# Tuning a minibinder against a type III secretion protein

The starting design is an 81-residue helical minibinder that lies against two helices, and the loop between them, of a type III secretion protein from Trinickia symbiotica.

Target sequence, possibly one domain of the protein: MEDGARVVLRQLVSLKARRERSIRAALHALSRRERALLAQFDEIRVELAGLRERWRERCDIVDVLDQEALRDLKVELGDYYLAERRFLERIDAVNRLLEEVRIERDRQNRLLQKAVIAQDKFMTLLE

Starting binder: GNESAFDALKKILPRLEKPVDASGNEKAKKALKKLKKVLKGDPDDEVRAKLVVLLAKIMSYVSPSLDPELAEISFEVLRAL

The predicted pose of the binder on its target:
Amino acid sequence: MEDGARVVLRQLVSLKARRERSIRAALHALSRRERALLAQFDEIRVELAGLRERWRERCDIVDVLDQEALRDLKVELGDYYLAERRFLERIDAVNRLLEEVRIERDRQNRLLQKAVIAQDKFMTLLE
Amino acid sequence: GNESAFDALKKILPRLEKPVDASGNEKAKKALKKLKKVLKGDPDDEVRAKLVVLLAKIMSYVSPSLDPELAEISFEVLRAL
């Protein structure tokens, strides 16, 4: 009778240990995803800075323009503005994904804390 | 028209002061100062060309500090000039 209760408790401890390992694996996967997203963010930020620098250099050398050159500058500005906006939109998208990862990480951490507390209680019961 | 774009530039001009100051870019400060001078002139093709060049330069120098709304308004004003 008492040995049957110990077998069930050991099975429950084993199940909770598996859950804890699963949560820790999810946290490691979330950490890898976060690093990848931060790398994407940095790449986009570097590309945007390069775009802005090239445009500054283009504008810096401009002096006196006739009407044809002025029209050409406006076309170039339009192309630059659209390219810059696309980079900013990509940055916003990456930031939204980072927020989702951080929210999920917080959720998994709370689950981990609960799992650790529960397992400690079961282990005390076995002793 | 062009007169509407000229008036619009006058309206956004004060909003460019903060990004220019925040940039710490002396070329941006000089361009803004010159923009104010040119804006006092009569709106002919030569004045419009100078305004476009100066506004484009300012936007390029301060682009990291320019909030999206002001950037969009500035771009539309520049197109209209």

Every structure and every effect on binding described here comes from computation, not experiment.

Binder helix 3 supplies most of the interface. Its Val52 rests on target Leu70 and Lys74, and its Val53 on target Val62 and Leu65. Binder Lys57 lies across target Cys59 and Val62, hydrogen bonding to the latter's backbone. Further along, Ser60 nestles among target Trp55, Arg56 and Cys59, while Tyr61 leans on target Arg56 and hydrogen bonds to Asp60.

From binder helix 2, Lys27 forms a salt bridge with that same aspartate. On helix 4, Phe75 covers target Leu77, Gly78 and Tyr81, and binder Leu78 also meets target Leu77.

Each variant is built on the running best and compared with it. Its swaps carry forward only if it comes out ahead.

## Ser60Gln

Problem: What happens when Ser60 on binder helix 3 becomes a longer glutamine?

Solution: The swap is predicted to weaken binding. Glutamine keeps target Trp55 and Arg56 but loses Cys59. The binder also gives up its Lys27 salt bridge and Lys57 hydrogen bond, despite new contacts with target Leu70 and Leu77. The longer side chain may nudge the helix out of place.

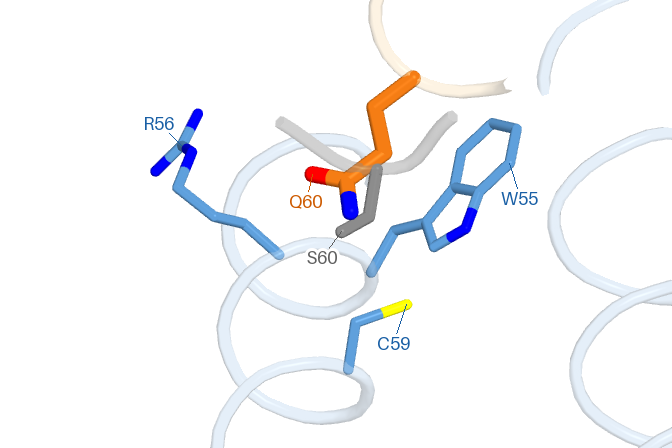
Ser60Gln, with the old side chain in gray, the new one in orange, and target Trp55, Arg56 and Cys59 in blue. Each close-up shows one of several predicted models, with close polar atoms joined by dashes; some don't hold up in repeat predictions, and the text doesn't count them.

## Lys27Ser

Problem: How does a small, neutral serine fare in place of Lys27 on binder helix 2?

Solution: It is predicted to weaken binding sharply. Serine has neither the reach nor the charge to pair with target Asp60 as lysine does. The variant has no reliable docked position, which suggests that the salt bridge helps locate the binder.

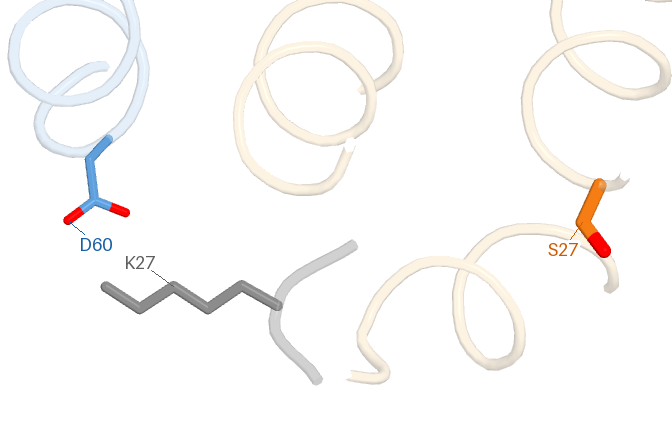
Lys27Ser laid onto the earlier design's pose, beside target Asp60.

## Leu78Lys

Problem: What does lysine do in place of Leu78 on binder helix 4?

Solution: Predicted binding becomes far weaker. Leucine makes a hydrophobic contact with target Leu77, and with lysine no dependable complex emerges. The cost of putting a charge against that nonpolar surface is a likely cause.

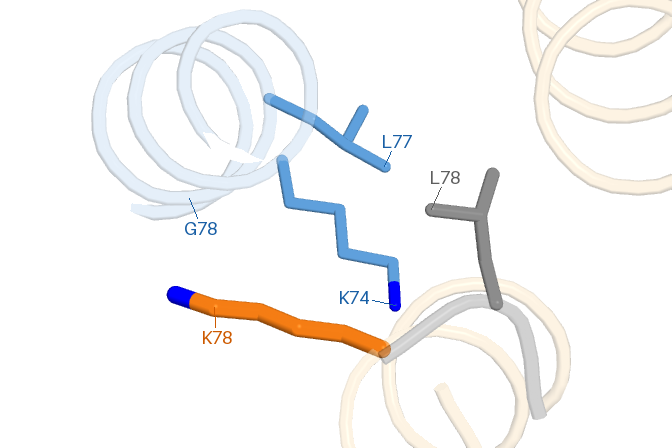
Leu78Lys laid onto the earlier design's pose, near target Lys74, Leu77 and Gly78.

## Lys27Arg/Ala49Asp/Tyr61Ile/Ser63Glu

Problem: What comes of an arginine on binder helix 2, with two acids and an isoleucine on helix 3?

Solution: Together they are predicted to weaken binding. Arg27 preserves the salt bridge, and Asp49 gains a hydrogen bond to target Gln67. However, Ile61 lacks the hydroxyl that bonds to target Asp60, Glu63 brings a like charge near target Glu84, and binder Lys57 lets go of target Val62. Any of these could contribute.

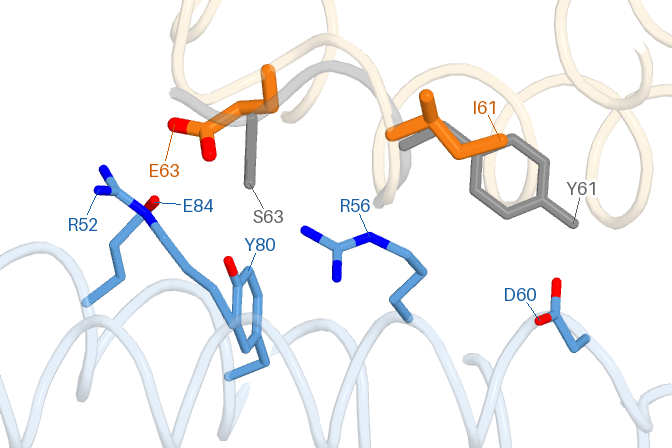
Ser63Glu and Tyr61Ile with target Arg52, Arg56, Asp60, Tyr80 and Glu84.

## Ala71Val

Problem: Does it matter if Ala71 on binder helix 4 grows into valine?

Solution: Predicted binding is essentially unchanged. Alanine only grazes target Tyr81, whereas valine sits against it. The added contact brings no clear benefit, so alanine stays.

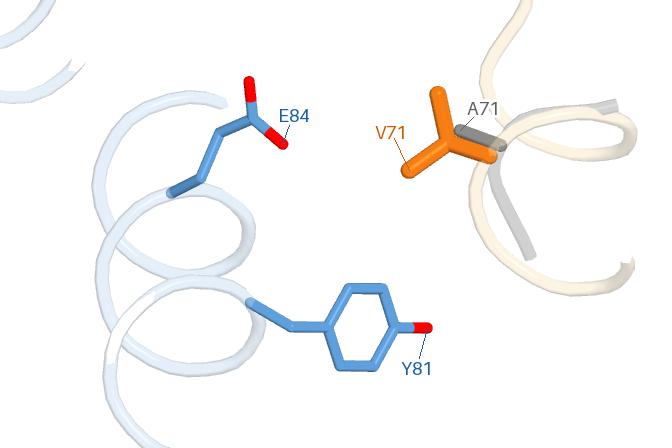
Ala71Val beside target Tyr81 and Glu84.

## Arg79Met

Problem: What follows when Arg79 on binder helix 4 becomes an uncharged methionine?

Solution: This swap is predicted to strengthen binding, and it joins the running best. Arginine hardly reaches target Lys74, but methionine lies against it, and a hydrogen bond involving the backbone links the pair. Methionine plausibly suits the lysine's hydrocarbon stem while removing a positive charge from its neighborhood. Meanwhile, target Leu77 trades contact with binder Phe75 for binder Ala56.

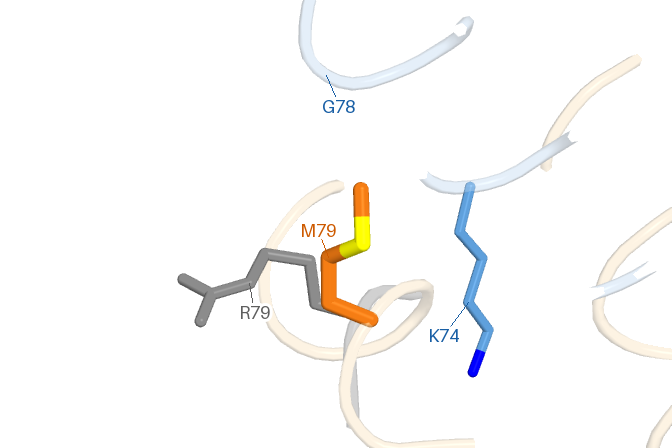
Arg79Met beside target Lys74 and Gly78.

## Lys27Met/Tyr61Asn/Ala71Gln/Glu72Val

Problem: With Met79 in place, how does the binder respond to these swaps across helices 2, 3 and 4?

Solution: The set is predicted to weaken binding severely, leaving no trustworthy pose. Met27 cannot form the salt bridge to target Asp60, and Asn61 may be too short to replace tyrosine's hydrogen bond to it. Binder positions 71 and 72 only skim target Tyr81 beforehand, so suspicion falls on the Asp60 partners, though no swap is isolated.

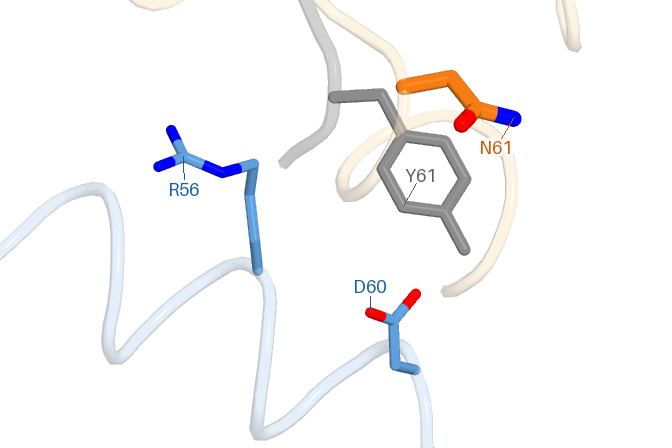
Tyr61Asn laid onto the earlier design's pose, with target Arg56 and Asp60.

## Ala49Leu

Problem: What is the effect of a bulkier leucine at Ala49 on binder helix 3?

Solution: Binding is predicted to weaken greatly. Alanine sits just within reach of target Leu65, Gln67 and Leu70, yet the leucine variant cannot be placed with confidence. Its branched side chain may fit poorly beside the target's loop, but the contacts do not establish why.

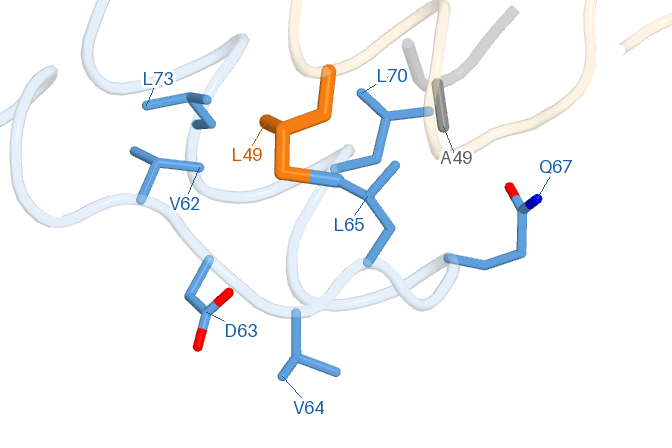
Ala49Leu among target residues including Val62, Leu65, Gln67 and Leu70.

## Asp45Glu/Ala49Lys/Val52Thr/Val53Leu

Problem: How do these four swaps along the early turns of binder helix 3 play out?

Solution: They leave predicted binding about the same and are not kept. Glu45 hydrogen bonds to target Gln67, Lys49 meets target Asp66, and Leu53 adds target Asp63 to its loop contacts. Thr52 holds target Leu70 but loses Lys74, so gains and losses may cancel. Since lysine fits at binder position 49 in this company, size alone seems not to explain the leucine result.

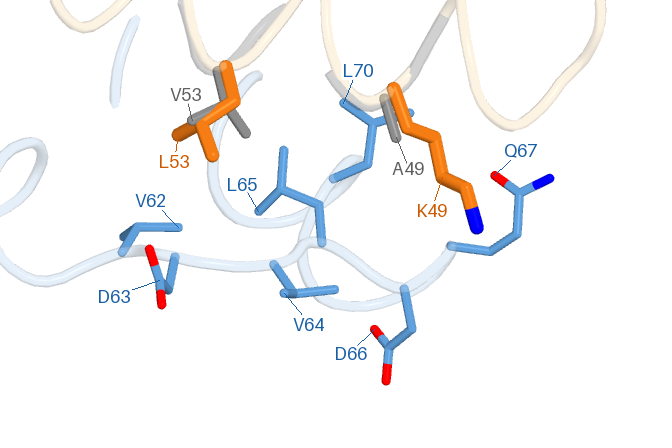
Val53Leu and Ala49Lys along target Val62 through Gln67, with Leu70.

## Val53Ser/Ser60Met/Ser63Ala/Leu81Asn

Problem: What if three swaps on binder helix 3 accompany an asparagine at the chain's end?

Solution: The combination is predicted to weaken binding greatly. The binder shifts, with Met60 reaching target Cys59, Val62 and Leu73, and Ala63 settling against target Trp55, Tyr80 and Tyr81. In exchange, Ser53 all but leaves the target loop, binder Val52 loses target Leu70 and Lys74, and the Lys27 salt bridge breaks. The new contacts apparently cannot replace the original anchors.

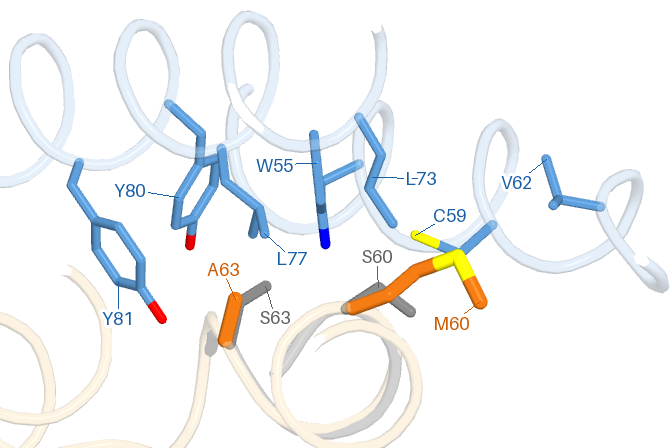
Ser60Met and Ser63Ala, with the old binder laid onto the new pose, near target residues including Trp55, Cys59, Leu73 and Tyr81.

## Val52Leu

Problem: What difference does one more carbon make at Val52 on binder helix 3?

Solution: Leucine is predicted to weaken binding. It keeps target Leu70 and Lys74 and adds Leu73, but its neighbors pay. Binder Val53 loses target Leu65, Lys57 loses its bond to the target backbone, and Ser60 loses target Cys59. The extra bulk may prop the helix away from the surface.

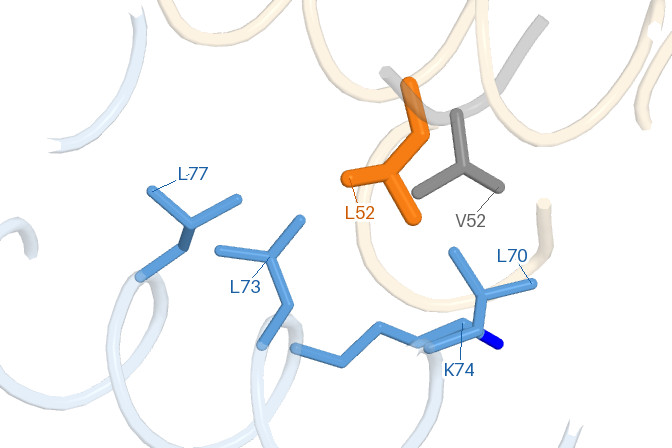
Val52Leu with target Leu70, Leu73, Lys74 and Leu77.

## Asp45Ser/Val52Gln/Ser60Asp/Met79Gln

Problem: How does this set of polar side chains fare on binder helices 3 and 4?

Solution: Much weaker binding is predicted, with no well-defined complex. The glutamines replace Val52 and Met79, the nonpolar partners of target Lys74. Binder position 60 takes on a charge where serine meets target Trp55 and Cys59, and position 45 shortens beside target Gln67. Lost hydrophobic packing is plausible, but the effects cannot be separated.

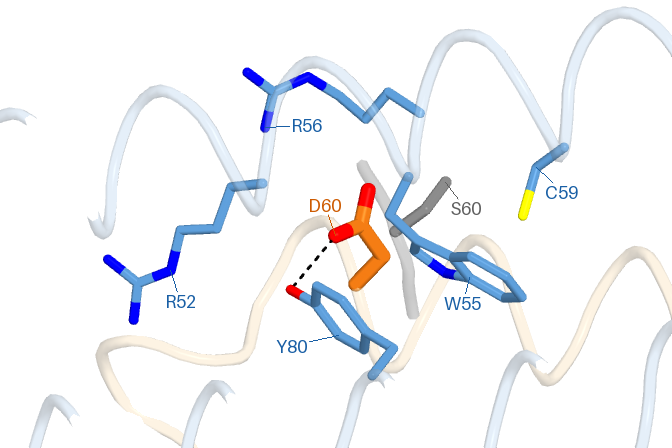
Ser60Asp with target Arg52, Trp55, Arg56, Cys59 and Tyr80.

## Ser60Lys/Ser63His/Ala71Met/Met79Trp

Problem: What happens when all four of these side chains on binder helices 3 and 4 grow?

Solution: The variant is predicted to weaken binding sharply, and its placement is uncertain. Lys60 would put a long, positive side chain near target Arg56, while Trp79 replaces the flexible methionine against target Lys74. Crowding or repulsion may be responsible, though neither is demonstrated.

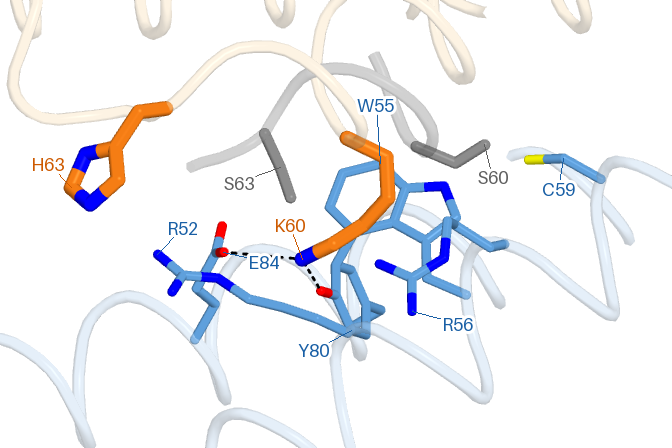
Ser60Lys and Ser63His near target residues including Arg52, Trp55, Arg56 and Glu84.

## Lys57Tyr/Ser63Tyr/Pro68Asp/Glu72Ile

Problem: What results from two tyrosines on binder helix 3, plus aspartate and isoleucine on helix 4?

Solution: Predicted binding weakens drastically, and no convincing arrangement appears. Of the residues replaced, only Lys57 is firmly engaged, against target Cys59 and Val62. A rigid ring may be unable to reproduce its hydrogen bond to the target backbone, although the other swaps could also matter.

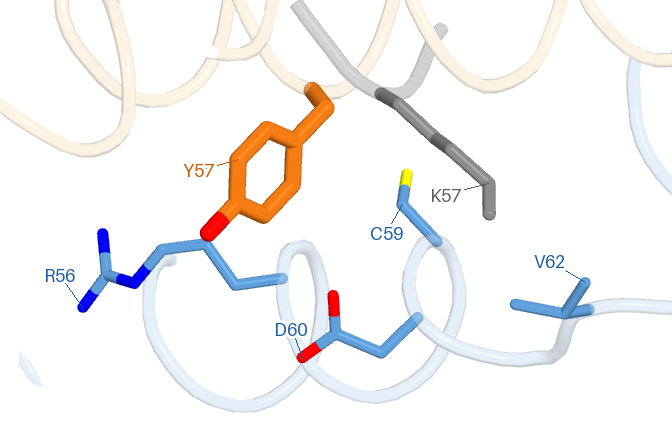
Lys57Tyr with target Arg56, Cys59, Asp60 and Val62.

## Lys27Ser/Pro64Ala/Ala71Arg/Met79Tyr

Problem: How does Lys27Ser behave alongside three swaps on binder helices 3 and 4?

Solution: This variant is predicted to weaken binding. Ser27 leaves target Asp60, but binder Lys57 takes over the salt bridge, perhaps explaining why a pose survives this time. Lys57 also gives up target Cys59 and its bond to the Val62 backbone, and Ala64 loosens from target Arg52. Tyr79 retains target Lys74 and Arg71 reaches target Tyr81 and Leu88, seemingly without making up the difference.

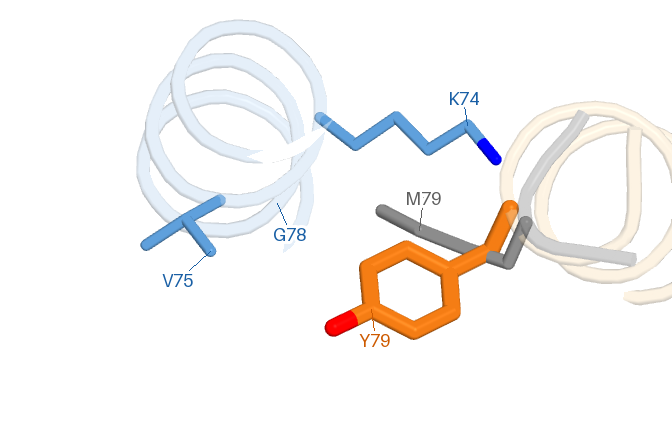
Met79Tyr beside target Lys74, Val75 and Gly78.

## Lys27Leu

Problem: What does a hydrophobic leucine do at Lys27 on binder helix 2?

Solution: It is predicted to weaken binding severely. Leucine offers no charge to target Asp60, and the binder finds no reliable position. Serine alone does the same, so the positive charge is probably what counts here.

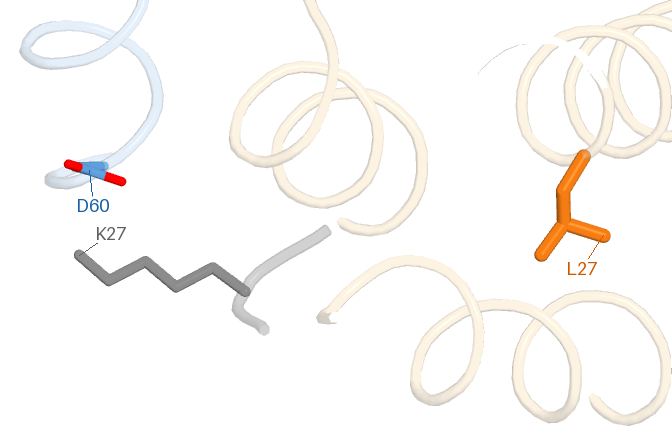
Lys27Leu laid onto the earlier design's pose, next to target Asp60.

## Val52Leu/Val53Thr/Pro64Glu/Leu78Gln

Problem: What if Val52Leu comes with three polar replacements on binder helices 3 and 4?

Solution: Binding is expected to be far weaker, with no credible docking. Thr53 and Gln78 put polar groups where the running best meets target Val62, Leu65 and Leu77, and Glu64 replaces a proline resting on target Arg52. These may compound the cost that Val52Leu carries alone.

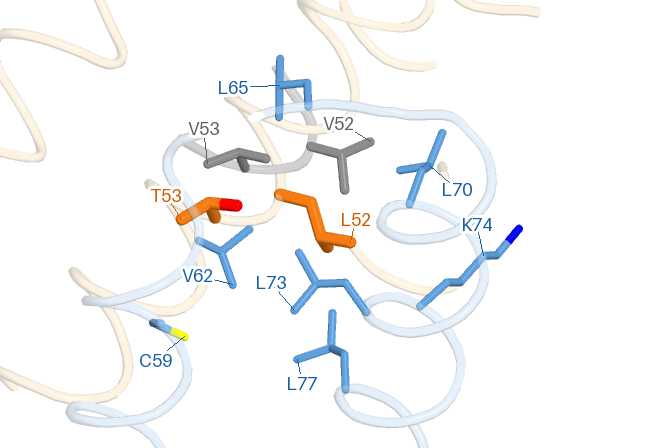
Val53Thr and Val52Leu with target residues including Val62, Leu65, Leu70 and Lys74.

## Ala56Val/Met59Arg/Glu72Lys/Phe75Tyr

Problem: How do valine and arginine on binder helix 3 combine with lysine and tyrosine on helix 4?

Solution: They are predicted to strengthen binding, and all four are kept. Val56 meets target Cys59 and Leu73, where alanine meets Leu77. Tyr75 picks up target Leu77 while retaining Gly78 and Tyr81. Arg59 and Lys72 only brush the target, and binder Ser60 and Pro64 lose target Trp55 and Arg52, respectively. Fuller packing at positions 56 and 75 is a reasonable explanation, but the credit belongs to the set.

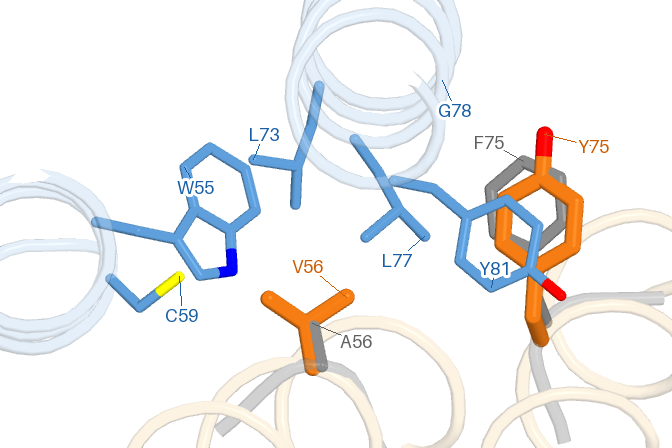
Phe75Tyr and Ala56Val with target Trp55, Cys59, Leu73, Leu77, Gly78 and Tyr81.

## What this target wants from a binder

The best design overall carries Ala56Val/Met59Arg/Glu72Lys/Phe75Tyr/Arg79Met. It is predicted to bind more strongly than the start, with a confidently modelled interface.

Final binder: GNESAFDALKKILPRLEKPVDASGNEKAKKALKKLKKVLKGDPDDEVRAKLVVLLVKIRSYVSPSLDPELAKISYEVLMAL

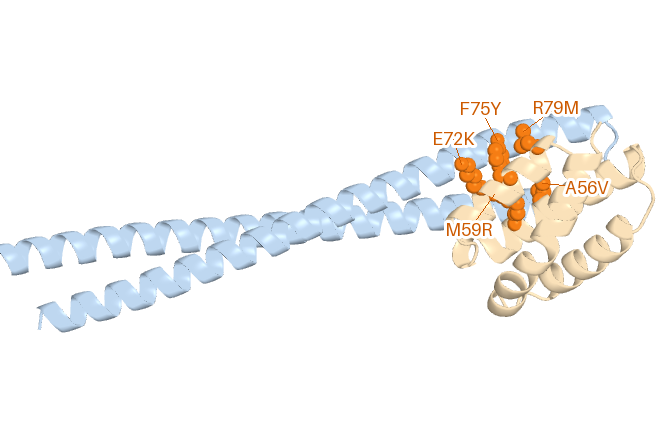
The final complex, with the target in pale blue, the binder in pale orange, and side chains that differ from the start as orange spheres.

The predictions favor a positive partner for target Asp60, supplied by binder Lys27 and supported by a hydrogen bond from Tyr61. They also favor designs that keep binder Lys57 bonded to the backbone of target Val62.

Along binder helix 3, they favor compact side chains: valines at 52, 53 and 56 against the target's nonpolar patch of Cys59, Val62, Leu65, Leu70 and Leu73, with alanine at binder position 49 and serine at 60. On helix 4, they favor an aromatic ring at 75 over target Gly78 and Tyr81, leucine at 78 against target Leu77, and methionine at 79 along target Lys74.

The changes to avoid, by these predictions, are neutralizing binder position 27, putting lysine at 78, enlarging 60, or placing leucine at 49 or 52. An added contact seldom pays when it unseats the salt bridge or the hold on the target's loop.